The target is a Pop8-like domain-containing protein, annotated as a subunit of ribonucleases P/MRP, from the fungus Allomyces macrogynus; the sequence shown may be one domain of it. Ribonuclease P is best known for trimming the leading end of precursor transfer RNAs.

Target sequence: MALAVTVNAANQGTYLNIKLSRPLELLELRQLIHAAATDSLGVLGGAINVDILKFRGDMAVLRIPSDHAQQLWAALSMVTSFQDTPIKIVATARDSLLLGLSAAEPIQV

The binder is a nanobody, a single antibody domain that usually grips its target with three variable loops, CDR1, CDR2 and CDR3. Residues are numbered one by one along the chain, not by an antibody scheme.

Starting nanobody: DVQLVESGGGLVQPGGSLRLSCAASESIAGIKLMAWYRQGPGEQRELVAVINTDGNTNYADSVKGRFTISRDNAKNMVYLLMSNLRPEDTAVYYCNRLSGGPWGQGTQVTVSS

Here is the predicted structure of the unmutated complex.
Amino acid sequence: MALAVTVNAANQGTYLNIKLSRPLELLELRQLIHAAATDSLGVLGGAINVDILKFRGDMAVLRIPSDHAQQLWAALSMVTSFQDTPIKIVATARDSLLLGLSAAEPIQV
Amino acid sequence: DVQLVESGGGLVQPGGSLRLSCAASESIAGIKLMAWYRQGPGEQRELVAVINTDGNTNYADSVKGRFTISRDNAKNMVYLLMSNLRPEDTAVYYCNRLSGGPWGQGTQVTVSS
Repeated sequence: MALAVTVNAANQGTYLNIKLSRPLELLELRQLIHAAATDSLGVLGGAINVDILKFRGDMAVLRIPSDHAQQLWAALSMVTSFQDTPIKIVATARDSLLLGLSAAEPIQV
Repeated sequence: DVQLVESGGGLVQPGGSLRLSCAASESIAGIKLMAWYRQGPGEQRELVAVINTDGNTNYADSVKGRFTISRDNAKNMVYLLMSNLRPEDTAVYYCNRLSGGPWGQGTQVTVSS
């Protein structure tokens, strides 16, 4: 009944909950994500479309194309500094259907 | 392109251990992130472990505490020490750079009672 009706096939992505060890501004978060992806995955990594769906100081929710999600998770989790200052990132994957985030509007950078 | 040859797989009982090796055809010293992936029957290839040039590591939740990735840049080798193996660890294991690229043939690990 309800489960069969929830086949929402179109906008599947992988969602990461991000916890930062210290707060960042939105532009800084965008720069950190781009730097981590580029540094670990190359120029094409920096071109991965990453949507920031929620961001509050030290917590964020990202939406990432599923075929790059494991790689970006790894790149972010291996970050040890940003702008010569230590930072740690804890990233966890979440089921988009349980979060209700599949249609969410990304935050403009 | 770096060619990669995985070895060290085999049949092992649950709770057992194996050490996988990955020999690279070229220097890996400049490759920031090396990784082990695995692919079980009928499954997509998944990331298992990652290691950077400084020796920092991270692991998928399913293997954390049981697997250890290491690299020897001088010998162009990457290793995966697997402990306390479970039937669900049965897969073909591949090494590569994190970003991917040409895959080797992999090495089969089978965990069976």

In its modelled pose, the starting design sat against helical parts of the target. L33 in CDR1 packed on the target's S40 and M78. In CDR2, V50 and N52 both lay against M78, while N58 packed on W73 and hydrogen-bonded to S77. The framework residue L47 packed on Q70 and W73, and its backbone hydrogen-bonded to Q70. In CDR3, L98 packed on L41, Q71 and A74, S99 packed on L41, and the backbones of both hydrogen-bonded to Q71. The surface was therefore mostly nonpolar, with polar groups at its edges.

Structures and outcomes alike were computed, not measured: a structure prediction model judged each interface, and its verdict decided whether an edit counted as helping or hurting. The best design so far is called the incumbent, and each new design was built on it and compared with it.

## L98H

This edit replaced the CDR3 leucine with histidine. L98 had packed on the target's L41, Q71 and A74, and its backbone had hydrogen-bonded to Q71. The design was a far poorer predicted binder, and the starting design remained the incumbent. The model could not place the nanobody reliably, so there were no new contacts to interpret. A likely reason is that histidine, a polar ring, was a poor substitute for leucine beside L41 and A74.

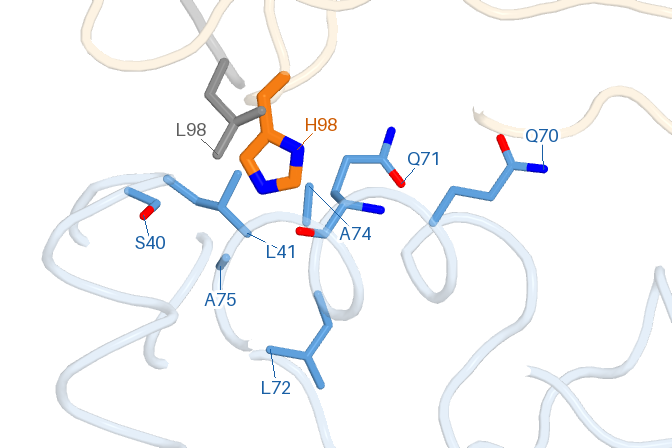
L98H in CDR3, with the old side chain in gray, the new one in orange and target residues including L41, Q71 and A74 in blue. These views use one predicted model apiece and draw its polar contacts as dashes; the text counts only contacts that most of the models share.

## Y59A and L98Y

Two edits came together here. Y59, at the end of CDR2, had made only slight contact with the target's W73 and became alanine. L98, with its packing on L41, Q71 and A74, became tyrosine. Together they gave a far poorer predicted binder, and neither was kept. Again the model found no dependable pose. The larger, partly polar tyrosine may have fitted badly at 98, but the loss of Y59 could also have contributed, and this design cannot separate the two.

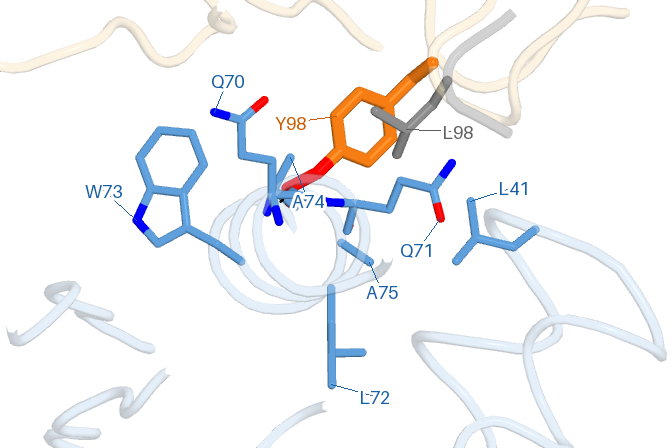
L98Y in CDR3, shown with target residues including L41, Q71, W73 and A74.

## L98A

The same leucine was now cut back to alanine, a much smaller nonpolar residue. At stake were the packing on L41, Q71 and A74 and the backbone hydrogen bond to Q71. The result was a better predicted binder, and A98 was carried forward in the new incumbent.

A98 itself only grazed L41 and Q71, and its backbone bond was gone. Around it, K32 now packed on S40, L33 reached A74, and Y37 hydrogen-bonded to Q71, though L47 lost its packing on W73. The small side chain probably let neighboring residues sit closer to the target.

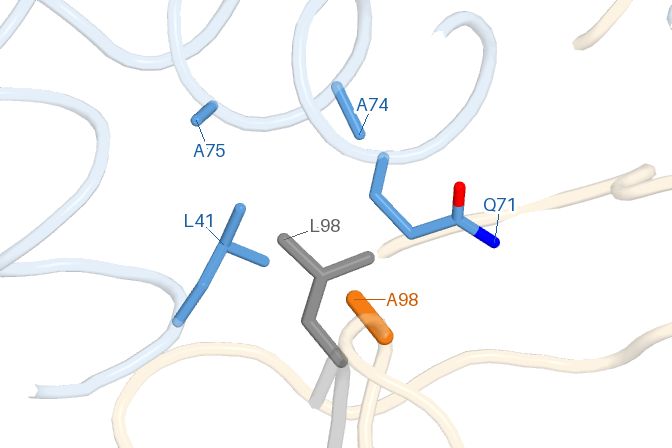
L98A in CDR3, shown with the target's L41, Q71, A74 and A75.

## S99G

Next to A98, S99 packed on the target's L41. This edit made it glycine, which has no side chain. The design was a poorer predicted binder, so S99 stayed. G99 made only glancing contact with L41, and the backbone hydrogen bond from R45 to the target's Q70 also disappeared. Losing the small serine side chain probably weakened the packing on L41.

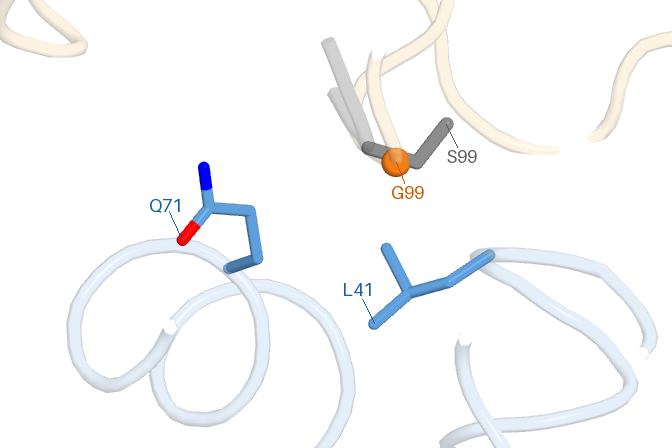
S99G in CDR3, shown with the target's L41 and Q71.

## N52E

N52, in CDR2, packed on the target's M78. The edit exchanged this neutral polar residue for glutamate, which is slightly longer and negatively charged. It made a far poorer predicted binder, and the incumbent was unchanged. No trustworthy pose emerged. The probable problem is charge: M78 is nonpolar and offers nothing to balance a carboxylate.

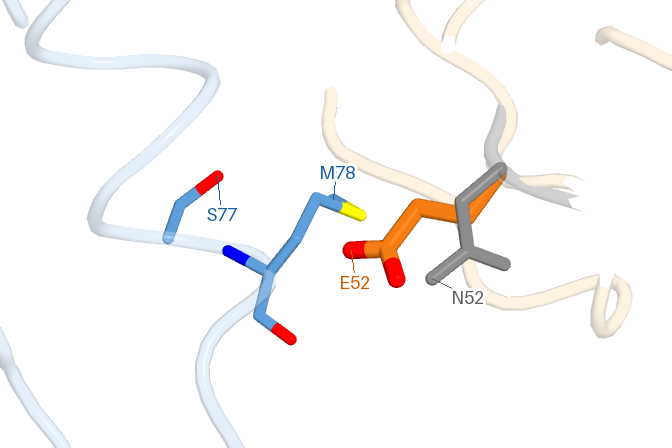
N52E in CDR2, with the new side chain laid onto the incumbent's pose beside the target's S77 and M78.

## L33F

In the incumbent, L33 of CDR1 packed on three target residues: S40, A74 and M78. The edit put phenylalanine there, still nonpolar but larger and aromatic. This, too, was a far poorer predicted binder, and L33 was retained. The model lost confidence in how the two proteins met. Since phenylalanine keeps the nonpolar character, its extra bulk is the likelier trouble.

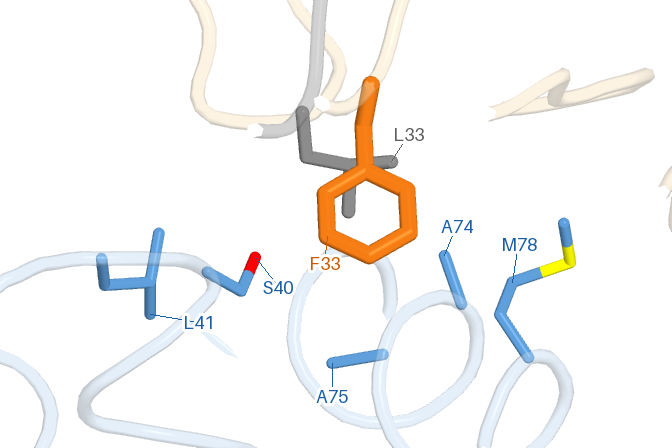
L33F in CDR1, shown with target residues including S40, A74 and M78.

## L33I and S99N

This design paired two edits: L33 became isoleucine, and S99, which packed on L41, became asparagine. The pair was a far poorer predicted binder, and both edits were dropped.

Yet the pose held. I33 still packed on S40, A74 and M78, while N99 packed on L41 and gained a backbone hydrogen bond to Q71. L47 and V50 both packed on W73. Against that, K32 lost its contact with D39, Y37 its hydrogen bond to Q71, and V50 its packing on A74. Those losses may matter, but the contacts do not clearly account for so large a drop, nor do they show which edit caused it.

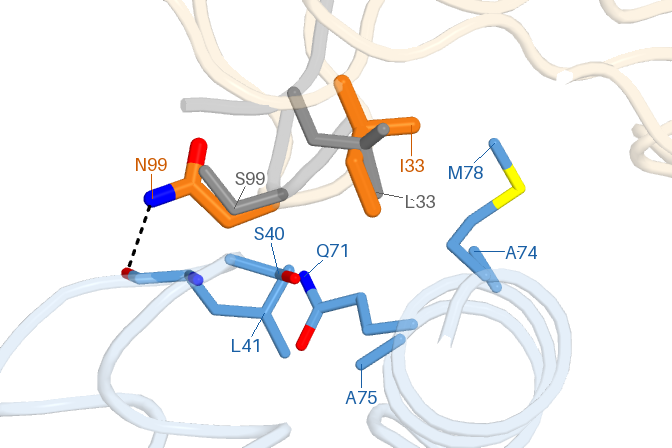
L33I and S99N, shown with target residues including S40, L41, Q71, A74 and M78.

## L33E

Here L33, packed on S40, A74 and M78, was replaced by glutamate. The outcome was a far poorer predicted binder, and the incumbent stood. With no reliable pose, the new side chain's surroundings could not be read. Glutamate's negative charge was probably badly matched to A74 and M78, where leucine had supplied a nonpolar surface.

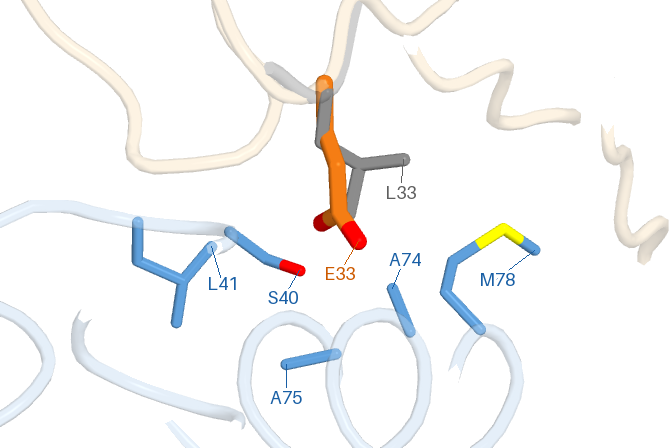
L33E in CDR1, with the new side chain laid onto the incumbent's pose beside target residues including S40, A74 and M78.

## L33I

This design tested isoleucine at 33 alone. Leucine and isoleucine have the same atoms and similar greasiness but branch at different points. On its own the edit gave a poorer predicted binder, and L33 stayed.

I33 kept S40 and M78 but lost A74. Y37 lost its hydrogen bond to Q71 and V50 its packing on A74, even as L47 and V50 gained W73 and the backbone of S99 bonded to Q71. The different branching may have suited A74 less well. Because the drop was smaller than for the earlier pair, S99N probably added to that pair's cost.

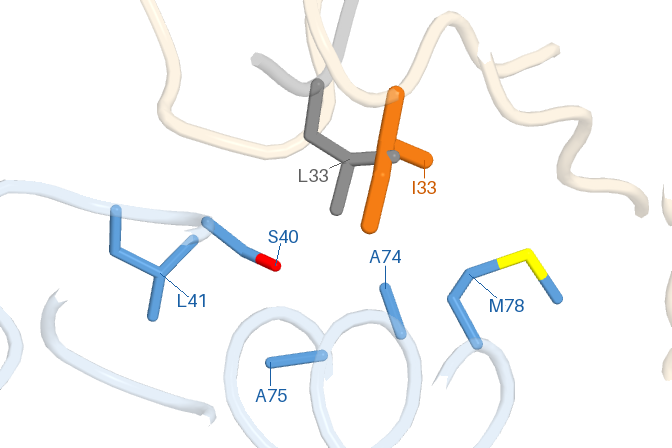
L33I in CDR1, shown with target residues including S40, A74 and M78.

## N56V and T57Y

Two neighboring CDR2 residues changed together. N56, which lightly touched the target's M78 and T80, became valine; T57, which brushed M78, became tyrosine. The pair made a better predicted binder, and both edits were carried into the new incumbent.

V56 now packed on M78, while Y57 still only brushed it. L47 and V50 gained packing on W73, and the backbone of A98 hydrogen-bonded to Q71. L33 lost S40, and Y37 lost its bond to Q71. A nonpolar valine against nonpolar M78 is a sensible explanation, but the edits were never separated, so the credit belongs to the pair.

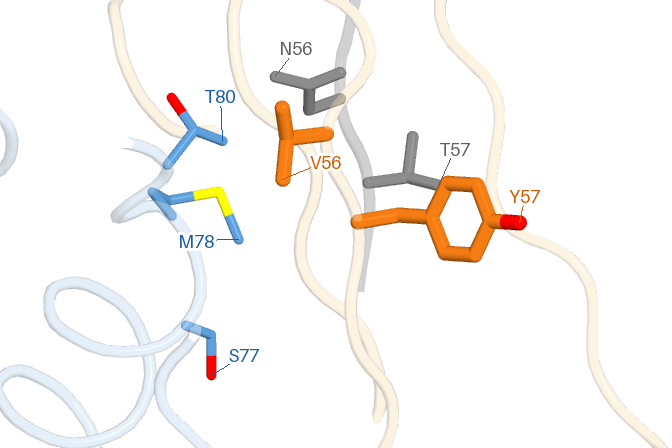
N56V and T57Y in CDR2, shown with the target's S77, M78 and T80.

## V50P

V50, near the start of CDR2, packed on the target's W73 and A74. The edit made it proline, another compact nonpolar residue but a more rigid one. The design was a better predicted binder, and P50 joined the new incumbent. P50 kept W73 and A74 and added M78, while L33 regained its packing on S40. The broader nonpolar contact probably helped.

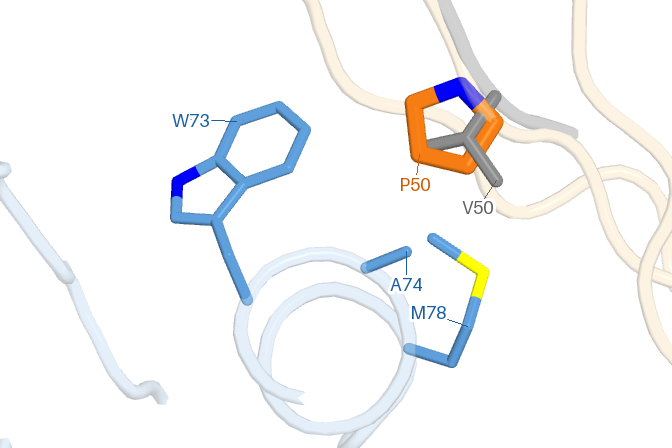
V50P in CDR2, shown with the target's W73, A74 and M78.

## A98L

This edit put leucine back at 98, now in the company of V56, Y57 and P50. A98 had contributed a backbone hydrogen bond to Q71. The reversal gave a far poorer predicted binder, and A98 was kept.

L98 actually touched more of the target, packing on L41, Q71 and A74 while keeping the backbone bond. Elsewhere, K32 lost D39, L33 lost S40, and R45 lost its backbone bond to Q70. The larger side chain may have gained its own contacts at its neighbors' expense.

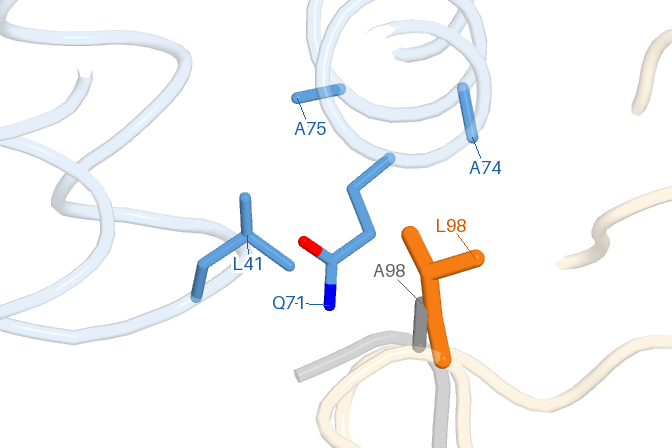
A98L in CDR3, shown with the target's L41, Q71, A74 and A75.

## L33A and A98Y

Two edits were combined again. L33, packing on S40, A74 and M78, was cut to alanine, while A98, with its backbone bond to Q71, became tyrosine. They produced a far poorer predicted binder, and neither was adopted. The model offered no secure pose. Lost nonpolar surface at 33 and added bulk at 98 are both plausible causes, but their shares cannot be told apart.

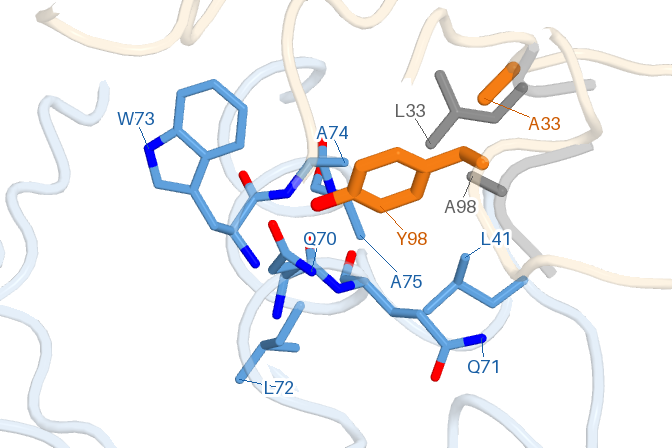
L33A and A98Y, with the new side chains laid onto the incumbent's pose beside target residues including L41, Q71, W73 and A74.

## P50N

P50 packed on the target's W73, A74 and M78. Asparagine, similar in size but polar, took its place. The design was a far poorer predicted binder, and P50 remained. The predicted docking became unreliable. A polar amide was probably a poor match for three largely nonpolar neighbors.

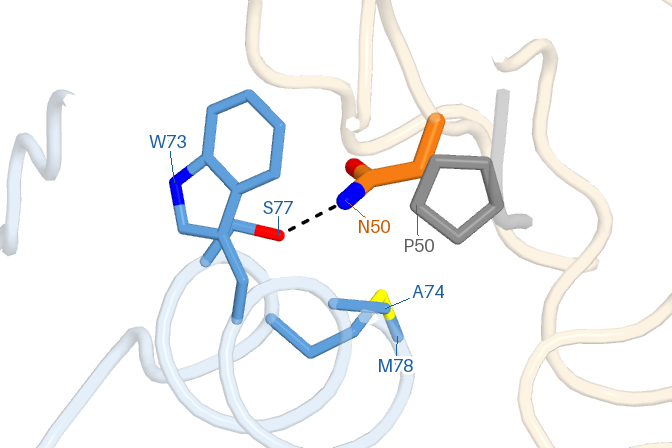
P50N in CDR2, shown with the target's W73, A74, S77 and M78.

## K32E and P50L

One edit reversed a charge and the other enlarged a nonpolar side chain. K32, in CDR1, packed on D39 and S40 and formed a salt bridge with D39; it became glutamate. P50, against W73, A74 and M78, became leucine. The combination was a far poorer predicted binder, and both edits were discarded. No confident arrangement survived. Glutamate would have set negative charge near negative D39, a likely source of repulsion, but P50L may have done harm as well.

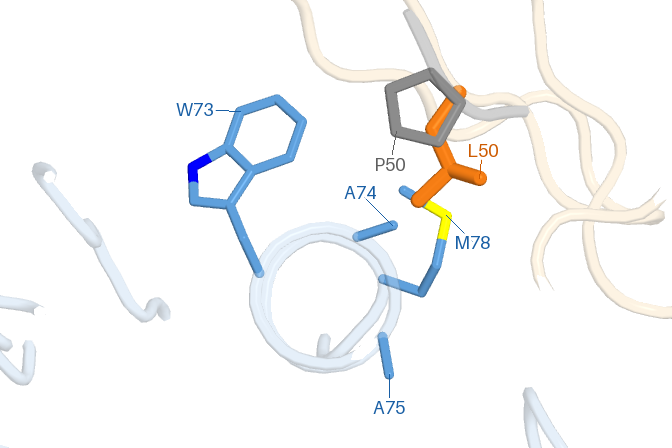
P50L in CDR2, with the new side chain laid onto the incumbent's pose beside the target's W73, A74, A75 and M78.

## K32R

At the same CDR1 position, this edit swapped lysine for arginine, preserving the positive charge. K32's packing on D39 and S40 and its salt bridge with D39 were at stake. The two designs were about equal as predicted binders, so K32 stayed in the incumbent. R32 reproduced all of those contacts, which fits the idea that positive charge opposite D39 is what counts here.

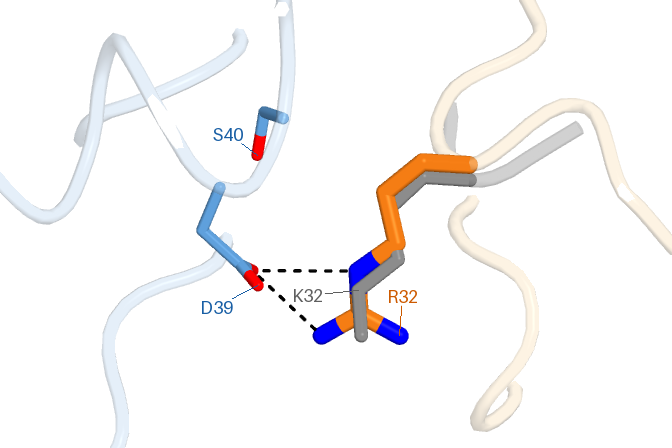
K32R in CDR1, shown with the target's D39 and S40.

## Y59K

Y59 lightly touched the target's W73. The edit replaced its aromatic ring with a flexible, positively charged lysine. It gave a far poorer predicted binder, and Y59 was kept. The model no longer produced a pose worth reading. Lysine lacks tyrosine's aromatic surface, but so slight a contact does not explain so large a drop.

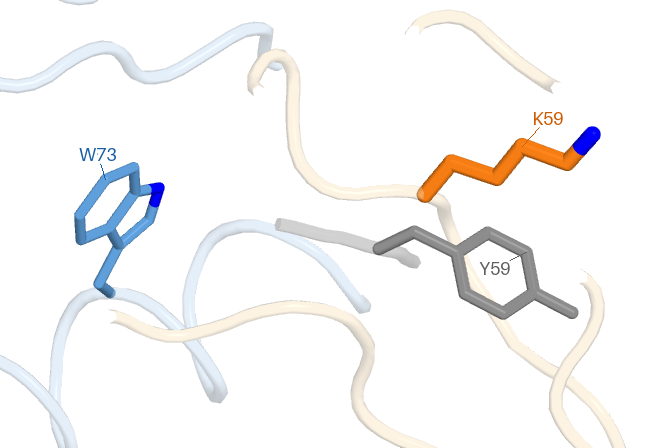
Y59K in CDR2, shown with the target's W73.

## L33I, on the newer incumbent

Isoleucine was tried at 33 once more, this time with V56, Y57 and P50 present. L33 packed on S40, A74 and M78. Once again the edit made a poorer predicted binder, and leucine stayed. I33 touched the same three residues, so the listed contacts do not explain the result. A subtle difference in fit, from the different branching, is possible.

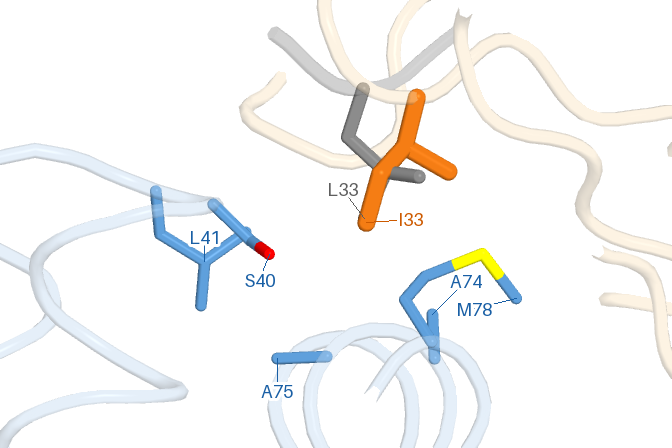
L33I in CDR1 of the newer incumbent, shown with target residues including S40, A74 and M78.

## P50G

The last edit turned P50, packed on W73, A74 and M78, into glycine. This was a far poorer predicted binder, and P50 was retained. Confidence in the pose collapsed. Glycine has no side chain with which to cover those residues, and it is also more flexible than proline; either could have contributed.

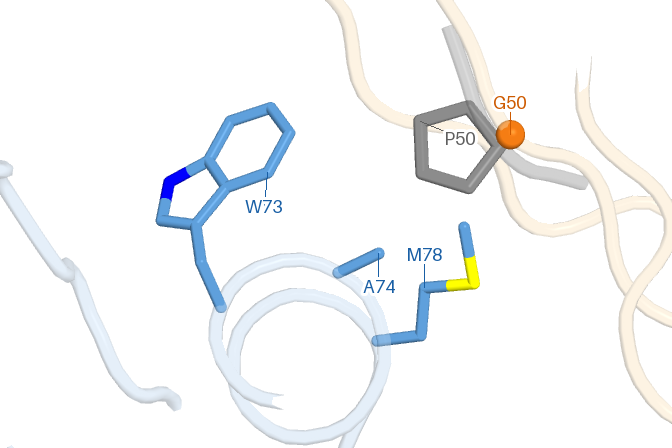
P50G in CDR2, shown with the target's W73, A74 and M78.

## The final design and what this target wants

The overall best was the incumbent formed by V50P. It carried four changes from the start, L98A, N56V, T57Y and V50P, and was a far better predicted binder than the starting design, with a confidently modelled interface.

Final nanobody: DVQLVESGGGLVQPGGSLRLSCAASESIAGIKLMAWYRQGPGEQRELVAPINTDGVYNYADSVKGRFTISRDNAKNMVYLLMSNLRPEDTAVYYCNRASGGPWGQGTQVTVSS

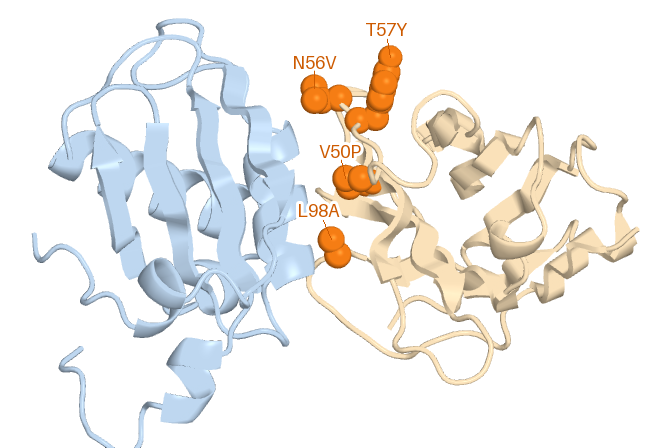
The whole final complex, with the target in pale blue, the binder in pale orange and the side chains that differ from the start as orange spheres.

The predictions favor a compact nonpolar surface over the target's W73, A74 and M78, with polar contacts around it. At binder position 50, proline did best: valine was poorer, asparagine and glycine far poorer, and leucine failed only in company with K32E. At 33, leucine was preferred. Isoleucine cost something both times it was tried alone, phenylalanine and glutamate cost much more, and alanine was seen only in a failed pair.

At 98, small was better. Alanine beat leucine in two backgrounds, histidine fared badly, and tyrosine appeared only in failed pairs. More contact by one residue is no gain if its neighbors lose theirs.

At 32, the predictions favor a positive charge facing the target's D39, with lysine and arginine about equal; glutamate is best avoided, though it was tested only beside P50L. At 56 and 57, valine and tyrosine helped as a pair, with valine's packing on M78 the clearer contribution.

At 52, asparagine is worth keeping over glutamate. At 99, serine outdid glycine, and asparagine looked unhelpful in its one pairing. Y59 also seems worth keeping, for reasons its slight contact does not reveal. N58, which packs on W73 and S77 and hydrogen-bonds to S77, was never varied, nor were R45 and L47, whose backbones bond to Q70. Leaving them alone is the cautious choice, not a tested one.